Designing a minibinder against bovine LDOC1

The target is protein LDOC1 from Bos taurus.

Target sequence: MVDELVLLLHALLMRHRALSIENSQLMEQLRLLVCERATLLRQVRPPSCPVPFPETFDGESSRLPEFIVQTASYMLVNENRFCNDAMKVAFLISLLTGEAEEWVVPYIEMDSPILGDYRAFLDKMKQCFGWDDDEEDEDEYEEDDY

Starting binder sequence: SDAEEKELNAAILFIQIIPILDRETKGLAGAPPEAIRRKIRVVNFFIRLVENNPDLSESVKRMLIRAFEGQRAELERMLQ

Here is the predicted structure of the unmutated complex.
């Protein structure tokens, strides 16, 4: 008979239903609590230092470095859930809103190869939304010597 | 079992994505139609990812796809 799969199904459904009512409020409280405890516990109990859930990215270029760090950190501590680059890219896409969502939809519709290549996807994001370090070149005021 | 754990690991990411997209969908109430249509395209992308996932059984695929289809239906009602 069908058995282990039905149990897994039930568990997945029950988790989804349990989370849907409490999700936004409890996730925010958990995120804050985990961050505060992580600061205190990082010297005492390494396994109890969970990474906060990443924030969404709306295309504001000053936020891109933080988005990359947050998502990479989450993937590192949950690597068994990210079995290939396509799943990593899918996770990034789920967090895109606003201008970032506008940007990614054409790649989705043409089934771009970058959807299966995490590094290529990140490189495209950096090209399109900029990297803050480049703005310092405009300040060309230098000392005397030349 | 090993097969059960592989399926659970593959499914957990989709389960975590569902409330993310649900929150984004609820935030689109009253948004311009093009913003709603873009989100529908993203939801369709996730439906295709579930359909093509080799680690999911057919019954788990159906349940995940129904969840994403529910989100798509909500977005489609916003266009009407």
């Amino acid at each position: 008979m069908v058995d282990e799969l039905v149990l897994l199904l039930h568990a997945l459904l029950m988790r989804h239903r349990a989370l849907s009512i409490e999700n936004s409020q409890l996730m925010e409280q958990l995120r804050l609590l985990v961050c505060e405890r992580a600061t205190l516990l990082r010297q005492v109990r390494p396994p109890s230092c969970p990474v906060p859930f990443p924030e969404t990215f709306d295309g504001e270029s000053s936020r891109l470095p933080e988005f990359i760090v947050q998502t990479a950190s989450y993937m590192l501590v949950n690597e068994n859930r990210f079995c290939n680059d396509a799943m990593k890219v899918a996770f990034l896409i789920s967090l895109l809103t606003g201008e970032a969502e506008e940007w990614v939809v054409p790649y989705i519709e043409m089934d771009s190869p970058i959807l299966g290549d995490y590094r290529a996807f990140l490189d495209k994001m950096k090209q399109c939304f900029g990297w803050d370090d480049d703005e310092e070149d405009e300040d060309e005021y230098e000392e005397d010597d030349y | 079992s090993d097969a059960e754990e592989k399926e659970l690991n593959a499914a957990i990411l989709f389960i975590q994505i569902i409330p993310i997209l649900d929150r984004e969908t609820k935030g689109l109430a009253g948004a311009p139609p093009e913003a709603i249509r873009r989100k529908i395209r993203v939801v369709n992308f996730f439906i295709r990812l579930v359909e093509n996932n080799p680690d999911l059984s057919e019954s788990v695929k159906r349940m995940l796809i129904r969840a994403f289809e529910g989100q798509r239906a909500e977005l489609e009602r916003m266009l009407q």

All structures and binding effects described here come from computation, with no experimental measurement.

The first variant puts glutamate in place of Ile12 in the binder's first helix and tyrosine in place of Leu49 in its second. Ile12 rests against target Arg81, while Leu49 grazes target Ala90. The result is expected to be a much weaker binder, so the starting design remains the template. Glu12 forms salt bridges with target Arg42 and Arg81, and Tyr49 meets target Ala86, Met87 and Ala90. However, the binder shifts and its Leu13 and Phe14 leave Met87, perhaps displaced by the bulky tyrosine.

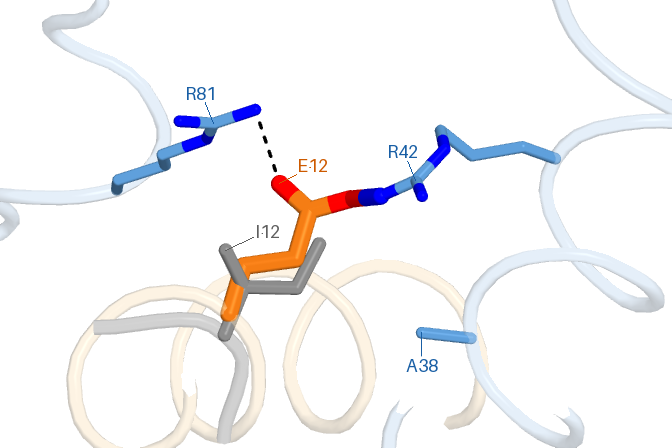
Glutamate in place of binder Ile12 near target Arg42 and Arg81, with the old side chain gray, the new one orange and target residues blue. Throughout, dashed lines are the polar contacts of just the one model drawn; some don't hold up in repeat predictions, and the text doesn't count them.

Next come tryptophan in place of Phe45, which lies against target Ala90, Ile93 and Ile108 from the second helix, and histidine in place of loop residue Asn53, which brushes target Met87. The pair is predicted to be slightly helpful and enters the template. Trp45 keeps those partners and adds target Leu115, while His53 settles against Met87. Either could help by covering more hydrophobic surface.

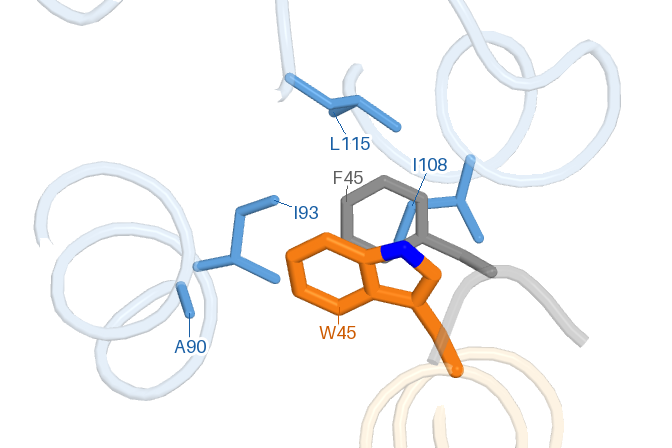
Tryptophan in place of binder Phe45, with target Ala90, Ile93, Ile108 and Leu115.

Methionine in place of Glu24 is tried with tyrosine in place of Lys39. Glu24, in the first helix, touches target Thr97, and Lys39, in the second, forms a salt bridge with target Glu101. These substitutions are predicted to be very harmful and are dropped. Both new side chains keep their neighbors, but the salt bridge disappears and binder Ile20 leaves target Leu95 as the pose moves. Losing the charge pair is a plausible cause.

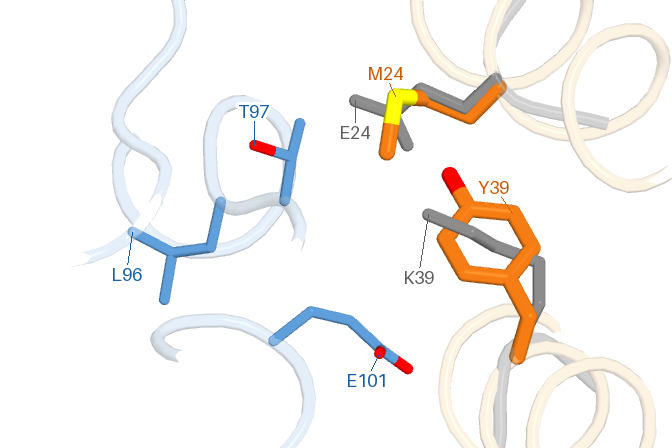
Methionine and tyrosine in place of binder Glu24 and Lys39, near target Thr97 and Glu101.

Another variant has phenylalanine in place of Trp45, on the target patch around Ile93, and arginine in place of Ala67, a third-helix residue with no stable contact. Predicted binding hardly changes, and the template stays. Phe45 gives up target Leu115. Arg67 pairs with target Glu28 but also sits near the positive target Arg31, so attraction and repulsion may cancel.

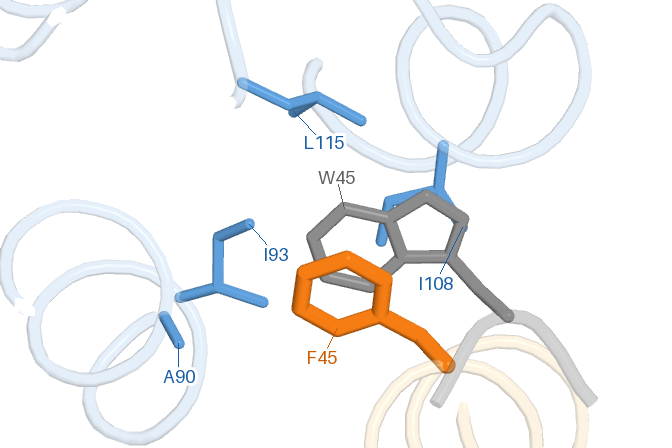
Phenylalanine in place of binder Trp45, with target Ala90, Ile93, Ile108 and Leu115.

Phenylalanine in place of Trp45 is then combined with glutamine in place of Glu24, the neighbor of target Thr97. This variant is expected to be a stronger binder and becomes the template. Gln24 hydrogen bonds to the backbone of target Ser94, Phe45 again lacks the Leu115 contact, and binder Leu13 gains target Phe91. Unlike glutamate, glutamine can donate a hydrogen bond, which may explain the gain, although it is not tested alone.

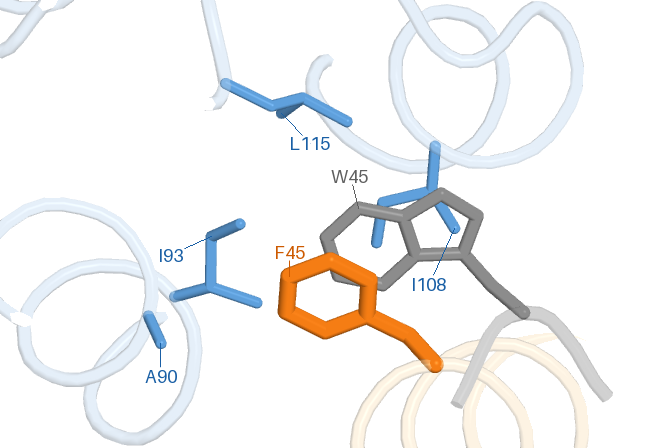
Target Ala90, Ile93, Ile108 and Leu115 around phenylalanine in place of binder Trp45.

Glutamine goes in place of Glu4, early in the first helix, and tryptophan in place of Arg48, in the second. The old residues only skim target Arg37 and Ile108, respectively. The combination is predicted to be harmful and is discarded. Neither new residue finds a steady partner, and binder Phe14 and His53 lose target Met87. The local contacts do not explain why.

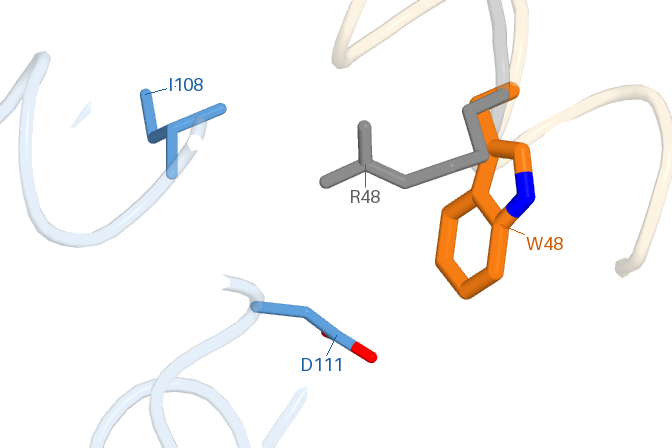
Tryptophan in place of binder Arg48, with target Ile108 and Asp111.

The second helix next receives lysine in place of Arg38, which pairs with target Glu102, and leucine in place of Phe46, which lies on target Ala90 and Ser94. A weaker binder is expected, so neither is kept. Lys38 preserves the salt bridge, but Leu46 scarcely reaches Ala90. The smaller side chain probably leaves surface uncovered, though the lysine could also contribute.

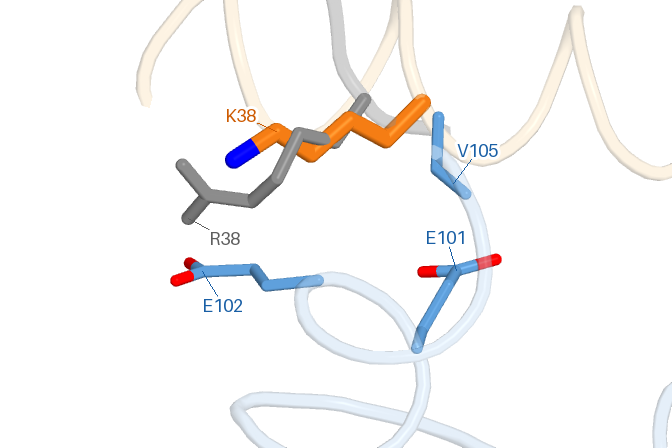
Lysine in place of binder Arg38, with target Glu101, Glu102 and Val105.

In the first helix, isoleucine in place of Gln16 comes with glycine in place of Pro19. Gln16 hydrogen bonds to target Tyr74 and Arg81, while Pro19 has no lasting contact. Together they are predicted to be slightly helpful, and both join the template. Ile16 trades the hydrogen bonds for packing against target Phe53 and Arg81, and Gly19 stays out of contact. The benefit could come from nonpolar packing or from removing a proline that strains the helix.

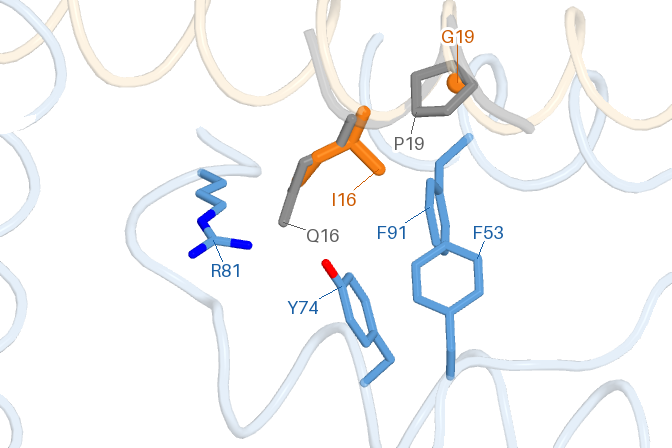
Isoleucine and glycine in place of binder Gln16 and Pro19, with target Phe53, Tyr74, Arg81 and Phe91.

Aspartate in place of Glu4, which now has no steady partner, accompanies valine in place of Ile20, a first-helix residue nestled among target Phe53, Phe91, Ser94 and Leu95. The pair is predicted to be harmless but is not adopted. Asp4 remains free, and Val20 retains only Phe53. New contacts from binder Glu5 and Asn9 to target Arg37 may offset the lost packing.

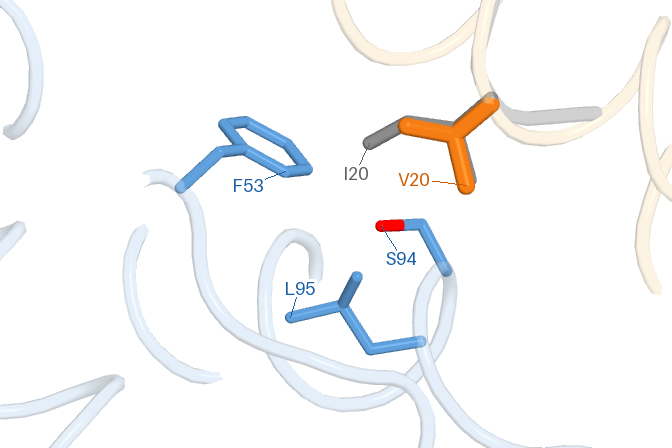
Valine in place of binder Ile20, with target Phe53, Ser94 and Leu95.

A further variant carries glutamine in place of Ile12, beside target Arg81, and threonine in place of Phe45, on target Ala90, Ile93 and Ile108. It is expected to be a weaker binder, leaving the template unchanged. Gln12 hardly meets Arg81, and Thr45 reaches only Ile108. Threonine seems too small and polar for this patch, but both substitutions lose packing.

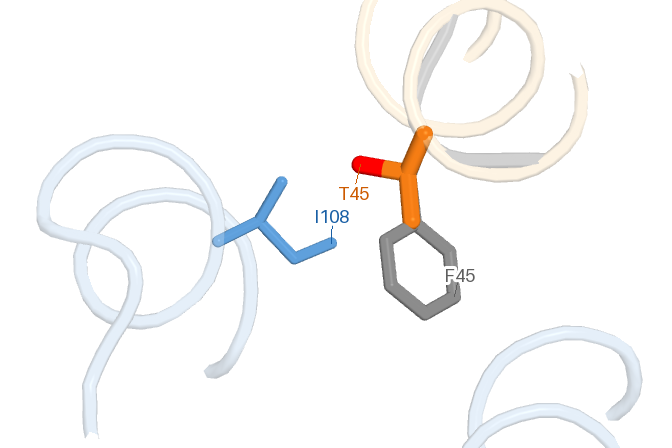
Threonine in place of binder Phe45, beside target Ile108.

Lysine in place of Ile20, at the target's Phe53 and Leu95 patch, is paired with histidine in place of Val42, which touches target Glu101 from the second helix. This is predicted to be very harmful and is set aside. His42 hydrogen bonds to the Glu101 backbone and reaches target Ile108, while Lys20 keeps only Phe53. Valine loses the same contacts without a net penalty, so the cause may be a charge on hydrophobic surface, or crowding by histidine.

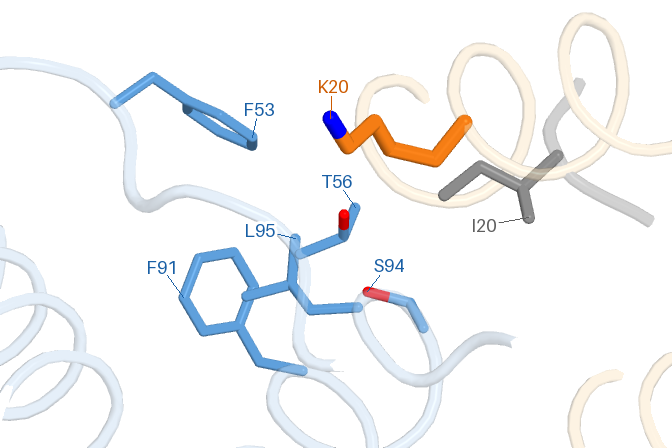
Lysine in place of binder Ile20, with target Phe53, Phe91, Ser94 and Leu95.

Glutamate in place of Ile12 returns, now with isoleucine in place of Val42. The old residues contact target Arg81 and Glu101, respectively. Binding is expected to be about the same, and the template holds. Glu12 forms a salt bridge with Arg81, and Ile42 adds target Ile93. This suggests that Tyr49 is the larger problem in the first variant, although the templates differ.

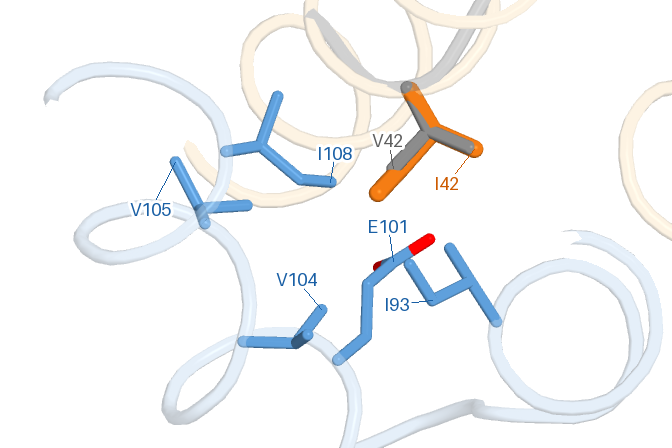
Isoleucine in place of binder Val42, with target Ile93, Glu101 and Val105.

Methionine in place of the unengaged Glu4 is tested with glutamine in place of Asn9, a first-helix residue that hydrogen bonds to the side chain and backbone of target Asn80. The substitutions are predicted to be harmless, with no gain to carry forward. Met4 reaches target His16 and Leu19, while Gln9 loses the backbone bond but touches target Arg81. Gains and losses may balance.

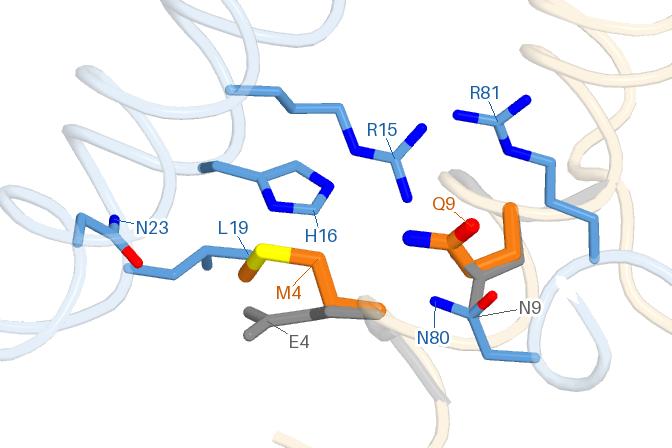
Methionine and glutamine in place of binder Glu4 and Asn9, with target His16, Leu19, Asn80 and Arg81.

Tyrosine goes in place of Ile16, which leans on target Phe53 and Arg81, and serine in place of Gln24, which engages target Ser94 and Thr97. The variant is expected to be neither stronger nor weaker and is not kept. Tyr16 lies against target Pro54, Tyr74 and Phe91, possibly compensating for the hydrogen bond that the shorter Ser24 loses.

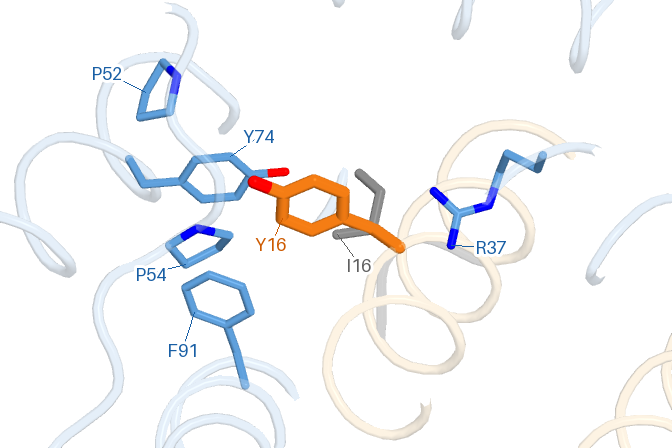
Tyrosine in place of binder Ile16, with target Pro54, Tyr74 and Phe91.

The best design overall carries Ile16, Gly19, Gln24 and His53, with Phe45 restored, and is expected to be a much stronger binder than the starting design. Its interface is modelled with confidence.

Final sequence: SDAEEKELNAAILFIIIIGILDRQTKGLAGAPPEAIRRKIRVVNFFIRLVENHPDLSESVKRMLIRAFEGQRAELERMLQ

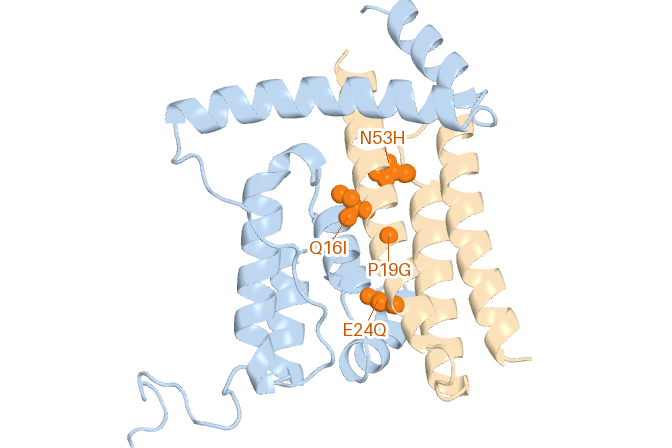
The final complex, with the target pale blue, the binder pale orange and side chains that differ from the start as orange spheres.

The predictions favor a hydrophobic face built from the binder's first two helices. Binder Leu13 and Phe14 cover target Met87, binder Ile16, Ile17 and Ile20 cover the area around target Phe53, Phe91 and Leu95, and binder Phe45 and Phe46 sit on target Ala90 and Ile93. Aromatic rings appear preferable at positions 45 and 46, a branched nonpolar residue suits position 20, and position 16 accepts isoleucine or tyrosine.

Around that face, the favored design uses amides at binder positions 9 and 24 to hydrogen bond with target Asn80 and Ser94, and positive residues at 38, 39 and 41 to meet target Glu101, Glu102 and Glu109. The predictions argue against a charge at binder position 20, smaller side chains at 45 or 46, loss of the positive charge at 39, and bulky rings at 42, 48 or 49. Each of these cautions is an inference from substitutions made in pairs.